Side-chain substitutions in a minibinder for an Activator of Hsp90 ATPase 1 family protein

The target, an Activator of Hsp90 ATPase 1 family protein from Brevibacillus: METVMHEGKAYKKVERHAKEGDKFVLYTGGSALLTGGKIYEIKRFDYAGDPQIIDDDGDEYDLCTSAYYSVLEPVESSGTITVLSVTPPTEKTYTLVVSDSFLAKAAEALAKAGNDALSELITEIRQQ

The starting minibinder, 85 residues long: SPKRTYTFKPKSEKLSDKTIENFVNFLSRLEDLVEKYGLTSEEIDLMGEIYNKKQNSKIVSRKEIRRAKAKAMKKSPKVRAILNQ

In silico complex, binder last:
């Protein structure tokens, strides 16, 4: 696990989607608007929960869901959490609190968009 | 329509934990928006189309994502308000 220094604090690079509470990302892609290897501050999260940064032109930039970046986790936070959670849960489960009628509409929307995998996942969720 | 608690283990190996976690978060957020703004099925379709493109951002160009957002904003003032938030 590689660490980087930013503004006098140590962070580790983690390959995951950013979420509320995260402050910085390290961009690892190629773009006219972003610099590979540069650290960007997360300014906000959009309606879908995707991180928004300020690009090299000074404009808001949507990093989207699976874009080219690593999240920077503070070493003190990472060390504490990682050490205490040596063994991940033996079974990954997910919890969702929504209406069934919404799930039906969401499955239809994703199927229309051509995302059968996520539409089928909703069908699995609804059968629980 | 009353909310229910769903607890599930994905059966498909095609979707990574990262993808599933992101999707669960998106579904929760979208339902809150549907309730807050009174979104129609057509507006949910527009939001789903945008989300699908953003999830494939390694393949789908930024231009294509912007076009999907602009299309949705023209069709719905509510979607426009949400996307410009």
């Amino acid at each position: 696990m590689e660490t980087v220094m930013h503004e006098g604090k140590a962070y580790k690079k983690v390959e995951r989607h950013a979420k509320e509470g995260d402050k910085f990302v390290l961009y690892t892609g190629g773009s006219a608007l972003l610099t590979g290897g540069k650290i960007y501050e997360i300014k906000r999260f959009d309606y879908a929960g995707d991180p928004q940064i300020i690009d090299d032109d000074g404009d808001e930039y949507d990093l989207c869901t699976s874009a080219y970046y690593s999240v920077l986790e503070p070493v003190e936070s990472s060390g504490t959490i990682t050490v205490l959670s040596v063994t991940p849960p033996t079974e990954k489960t997910y919890t969702l609190v929504v209406s069934d009628s919404f799930l039906a509409k969401a499955a239809e929307a994703l199927a229309k968009a051509g995302n059968d995998a996520l539409s089928e996942l909703i069908t699995e969720i609804r059968q629980q | 329509s009353p909310k229910r608690t769903y607890t599930f283990k994905p059966k498909s190996e095609k979707l990574s934990d990262k993808t599933i976690e992101n999707f669960v978060n998106f579904l929760s957020r979208l339902e809150d928006l549907v309730e807050k703004y009174g979104l129609t099925s057509e507006e949910i379709d527009l939001m789903g189309e945008i989300y699908n493109k953003k999830q494939n951002s390694k393949i789908v160009s930024r231009k294509e994502i912007r076009r999907a957002k602009a299309k949705a904003m023209k069709k719905s003032p509510k979607v426009r308000a949400i996307l410009n938030q």

The binder's strand pairs with the target strand from Y94 to V98. Its first two helices meet nonpolar target residues, including F102, L110, L118 and I122, and also reach a more polar region around target Y47, D50 and D62.

All structures and outcomes here come from computation, not laboratory measurement. Each round makes substitutions in the incumbent, the best binder so far, and is judged against it.

What does R4W+E49F do? Binder R4 pairs with target V98 through the backbone, and E49, in the second helix, grazes target A113. The pair is predicted to be neutral, so the starting design stays. W4 keeps the hydrogen bond, which needs no particular side chain, and F49 rests against A113 without a net benefit.

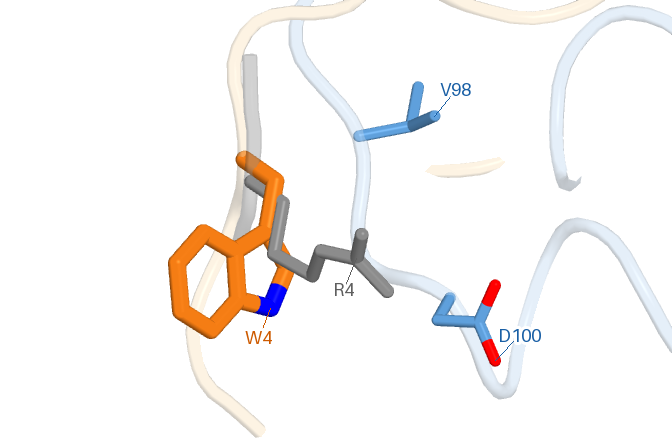
R4W near target V98 and D100, with the old side chain gray, the new one orange and target residues blue. These views use one predicted model apiece and draw its polar contacts as dashes; some don't hold up in repeat predictions, and the text doesn't count them.

How does Y51D+K58E fare? In the second helix, binder Y51 skims target Y47, A48, T65, L110 and L118, while loop residue K58 lies against target S66 and Y68. The variant is predicted to bind more weakly and is dropped. D51 finds no lasting contact, and E58 keeps only Y68. Added negative charge may suit this partly nonpolar, partly acidic region poorly, though neither substitution can be blamed alone.

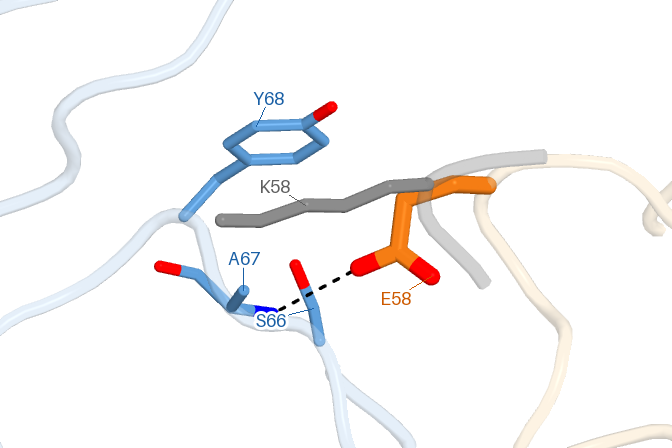
K58E beside target S66, A67 and Y68.

What follows from E31I+R62V? Binder E31, in the first helix, touches target V98 and F102 and hydrogen-bonds to S99; R62, in the third helix, meets target Y61. The calculation disfavors the pair. Both new side chains keep the packing, but I31 cannot make the bonds to S99. That loss may contribute, as may placing a branched valine in a helix.

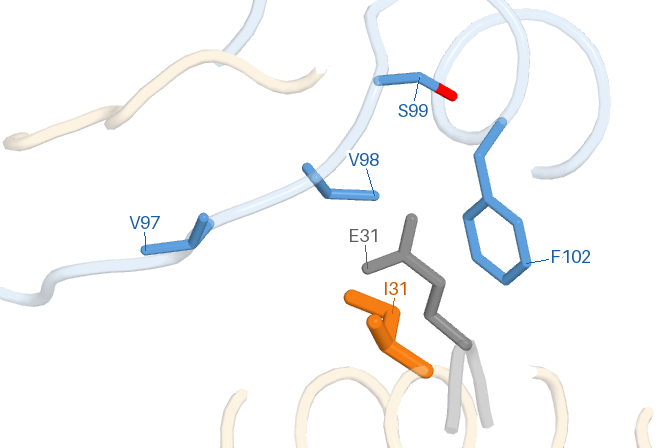
E31I with target V97, V98, S99 and F102.

Does K9H+V24M make a difference? Binder loop residue K9 forms a salt bridge with target E91 and touches T93, and V24, in the first helix, contacts target L96. The substitutions are predicted to be tolerated, and the incumbent stands. H9 trades the salt bridge for a hydrogen bond to the target K92 backbone, while M24 also reaches target Y94 and I125. Gains and losses may cancel.

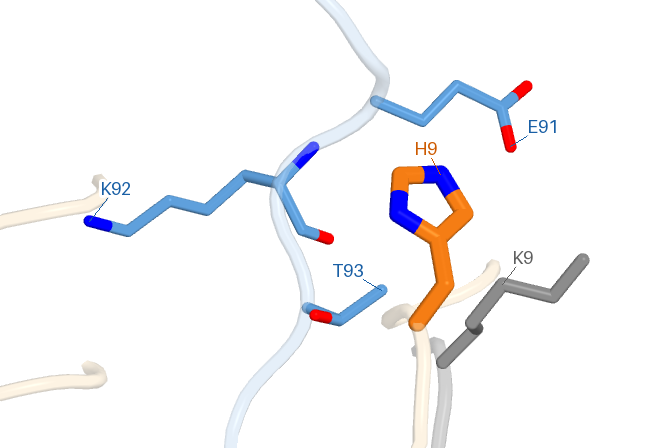
K9H alongside target E91, K92 and T93.

What happens with F23Y+R29K, both in the first helix? Binder F23 nestles among target L110, L118, L121 and I122. R29 forms a salt bridge with target E20, bonds to the D46 backbone and touches A48 and G49. This design is predicted to bind far more weakly. Y23 loses L121, and K29 keeps only the packing. Burying a hydroxyl among nonpolar side chains is a plausible cost, but this round alone cannot separate it from the loss of arginine's polar bonds.

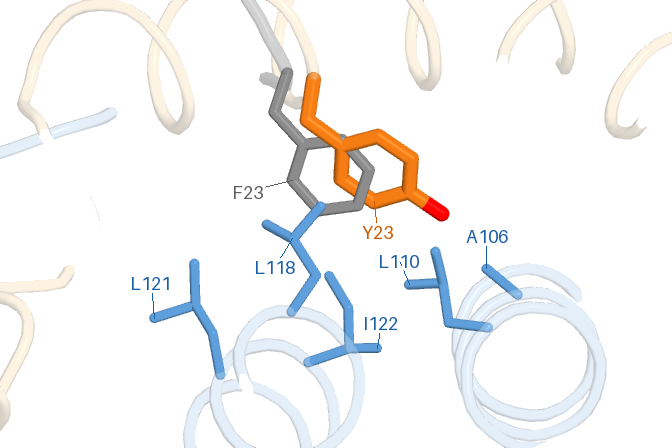
F23Y among target A106, L110, L118, L121 and I122.

How does the complex respond to F8L+E31Q? Binder strand residue F8 pairs with the target Y94 backbone and contacts Y94, L121, I125 and Q128; binder E31 bonds to target S99. Predicted binding is essentially unchanged. L8 retains the strand pairing and the contacts with Y94 and I125, which may be enough. Q31 still bonds to S99 and adds the target V97 backbone, suggesting that the charge is dispensable.

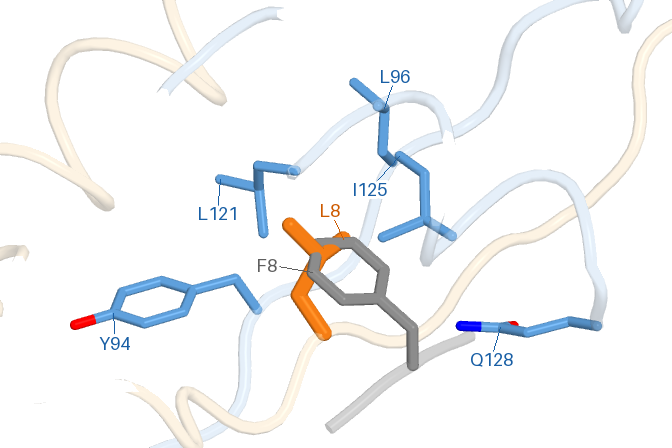
F8L with target Y94, L96, L121, I125 and Q128.

What comes of F26R+K54T? Binder F26, in the first helix, leans on target A48. K54, in the second, forms salt bridges with target D46, D50 and D62 and touches C64. The pair is predicted to destabilize the complex. T54 keeps only C64, while R26 exchanges its packing for a salt bridge with D50. That probably fails to replace a lysine seated within the acidic cluster, although losing the aromatic ring may also matter.

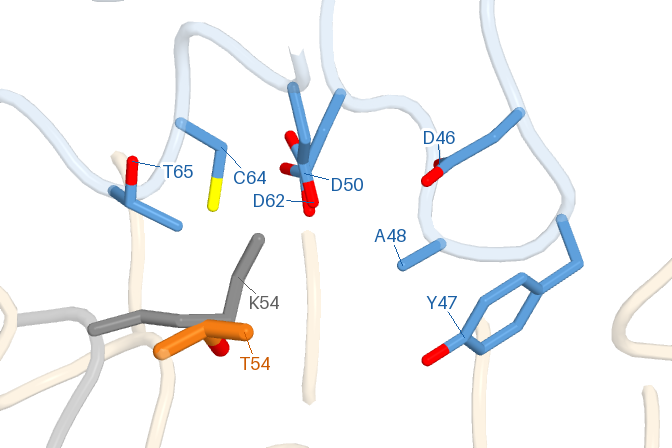
K54T near target D46, Y47, A48, D50, D62, C64 and T65.

Where does K11N+L27E lead? Binder loop residue K11 bonds through its backbone to target E124, and L27, in the first helix, sits against target L96, F102 and I122. The change is predicted to be deleterious. Both new residues make only glancing contact, and binder F23 loses target L110 and L121. A carboxylate in this nonpolar patch likely disturbs the surrounding packing, though N11 may share the blame.

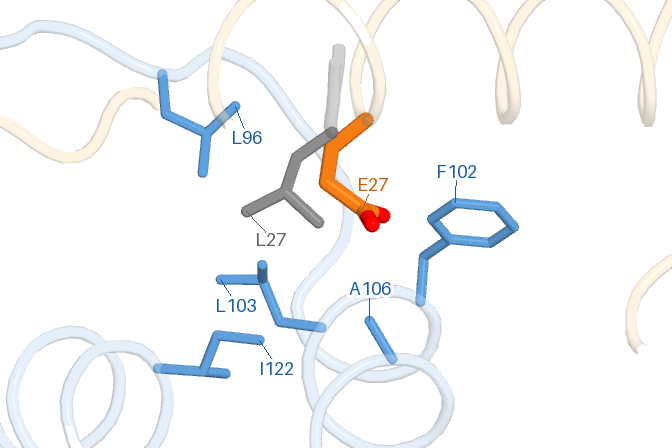
L27E among target L96, F102, L103, A106 and I122.

What is the effect of P10V+E31K? Binder loop residue P10 touches target Y94, while E31 has its bonds to target S99. The calculation has no clear preference, so the incumbent remains. V10 additionally reaches target L121, and K31 keeps target V98 and F102 but loses S99. Unless V10 compensates, those hydrogen bonds are not essential, making them a doubtful explanation for the E31I+R62V result.

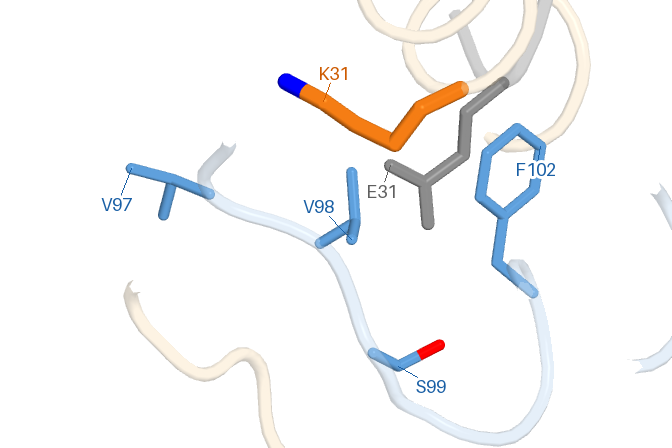
E31K beside target V97, V98, S99 and F102.

How does F23P+K69S compare? Binder F23 occupies the patch formed by target L110, L118, L121 and I122, and K69, in the third helix, pairs with the charge of target D62. The substitutions are predicted to be severely damaging. No reliable arrangement of the complex emerges, so new contacts cannot be described. Proline removes the ring and a backbone hydrogen-bond donor, plausibly disrupting the first helix; the share due to K69S is unknown.

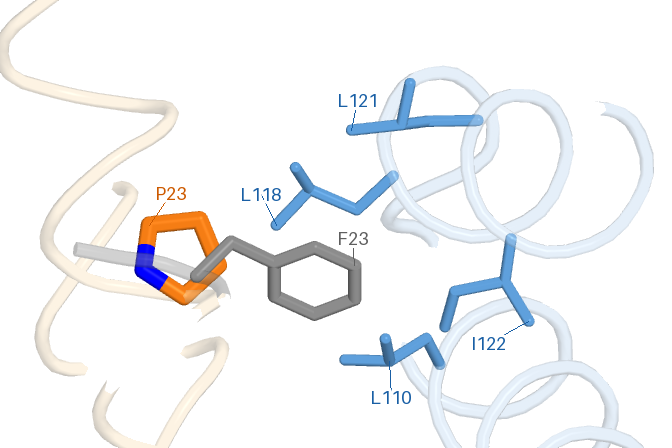
F23P with target L110, L118, L121 and I122.

Does I20V+Q55S shift the balance? Binder I20, in the first helix, contacts target Y94 and L121, and Q55, in the second, hydrogen-bonds to target N115. The pair is predicted to be neutral and is not kept. V20 holds only Y94, and S55 bonds through its backbone to target S66 instead. The lost contacts appear modest or replaceable.

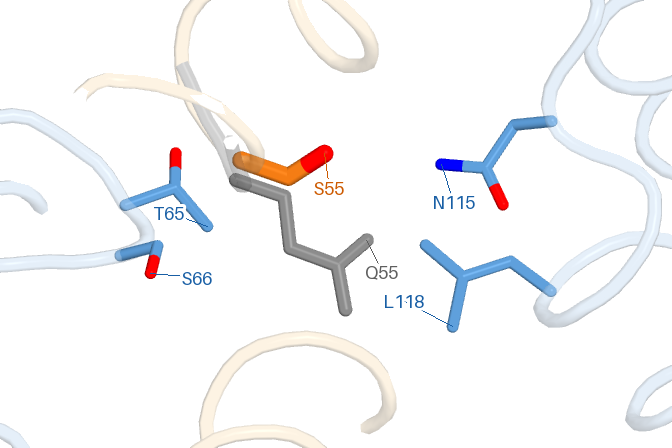
Q55S near target T65, S66, N115 and L118.

What about R4K+R29K? Binder R4 pairs with the target V98 backbone, and R29 bonds to target E20 and D46. Both lysines are predicted to be tolerated, with no gain. K4 preserves the pairing, while K29 again keeps only target A48 and G49. Since R29K costs little here, F23Y is the likely source of the large penalty for F23Y+R29K.

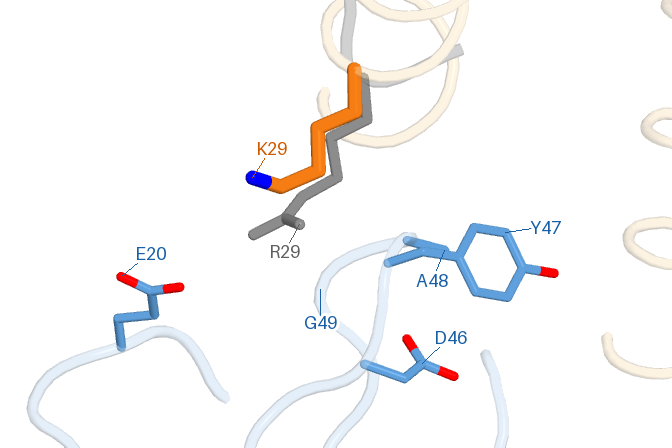
R29K with target E20, D46, Y47, A48 and G49.

What does G48A+R62Q bring? Binder G48, in the second helix, scarcely reaches target A109, L110 and A113, and R62 rests on target Y61. The variant is predicted to bind more tightly and becomes the incumbent. The new methyl group fits against A109 and L110, while Q62 keeps Y61 and bonds to the target D62 backbone. Alanine may fill a small gap and steady the helix, but either substitution could supply the gain.

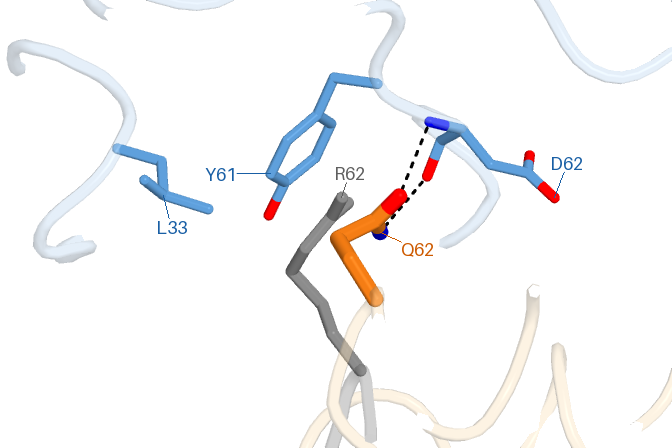
R62Q beside target L33, Y61 and D62.

How does K9S+K11P affect the loop after the binder's strand? K9 has its salt bridge to target E91, and K11 its backbone bond to target E124. Modelled binding stays about level, and neither substitution is retained. S9 hydrogen-bonds to E91, and P11 leaves E124 for target L121. This loop seems able to exchange contacts at little cost.

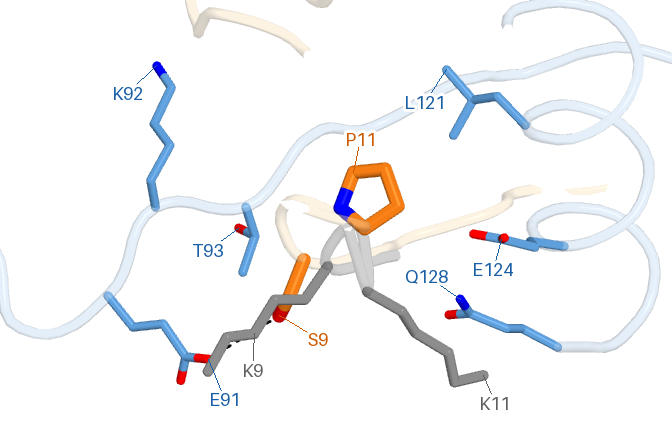
K9S+K11P with target E91, K92, T93, L121, E124 and Q128.

What results from N22S+Y51K? In the incumbent's first helix, N22 hydrogen-bonds to target H17 and D50. Binder Y51 now touches target A48 and makes a backbone bond to Y47. The pair is predicted to stabilize the complex and is carried forward. S22 lies against target H17 and T65, and K51 against target L118. Lysine offers a nonpolar stem and a positive tip near an acidic region, which could explain the contrast with aspartate at 51, although neither is tested alone.

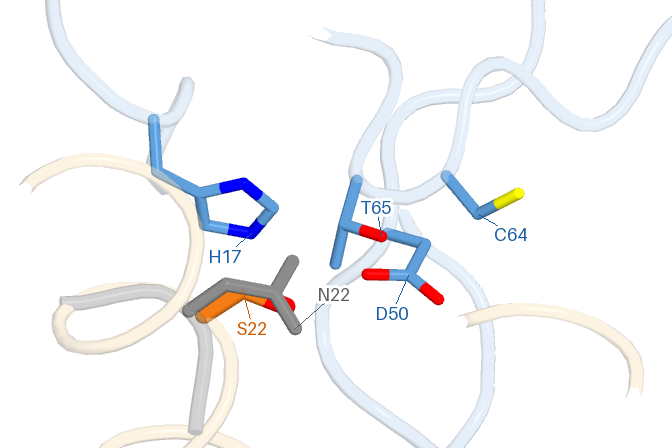
N22S near target H17, D50, C64 and T65.

Does I20M+I50V alter the picture? Binder I20 now contacts only target Y94, and I50, in the second helix, brushes target Y47. The outcome is predicted to be neutral, leaving the incumbent in place. M20 adds target L121 and V50 settles against Y47, but binder L15 loses L121 and D17 loses its bond to Y94. Contacts seem to be redistributed more than improved.

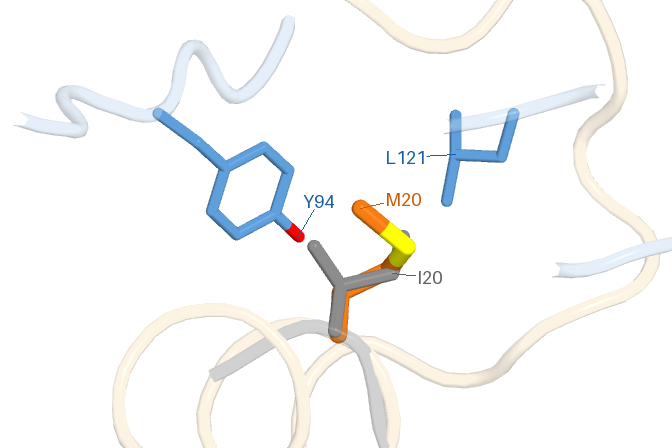
I20M with target Y94 and L121.

The best design overall carries N22S+G48A+Y51K+R62Q and is predicted to bind far more tightly than the start, with a confidently modelled interface: SPKRTYTFKPKSEKLSDKTIESFVNFLSRLEDLVEKYGLTSEEIDLMAEIKNKKQNSKIVSQKEIRRAKAKAMKKSPKVRAILNQ

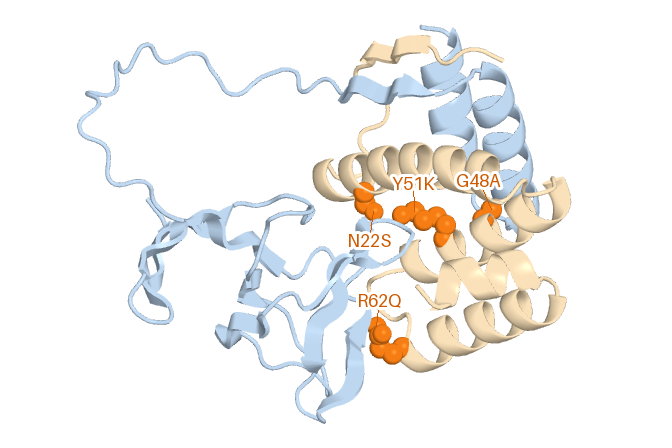
The whole final complex, with the target pale blue, the binder pale orange and side chains that differ from the start as orange spheres.

The predictions favor a binder that pairs its strand with target Y94, L96 and V98 through the backbone at positions 8, 6 and 4, and presents nonpolar side chains from its first helix. Binder F23 appears central, facing target L110, L118, L121 and I122, with L27 extending that surface toward target L96 and F102. Binder K54 supplies positive charge for target D46, D50 and D62.

The calculation also prefers alanine at binder position 48 together with glutamine at 62, and serine at 22 together with lysine at 51, each supported only as a pair. Binder positions 4, 9 and 20 accept varied side chains without a predicted gain. The designs it disfavors most put tyrosine or proline at 23. Judging from paired substitutions, it is also best to avoid an acidic residue at 27, acids at 51 and 58, F26R+K54T and E31I+R62V.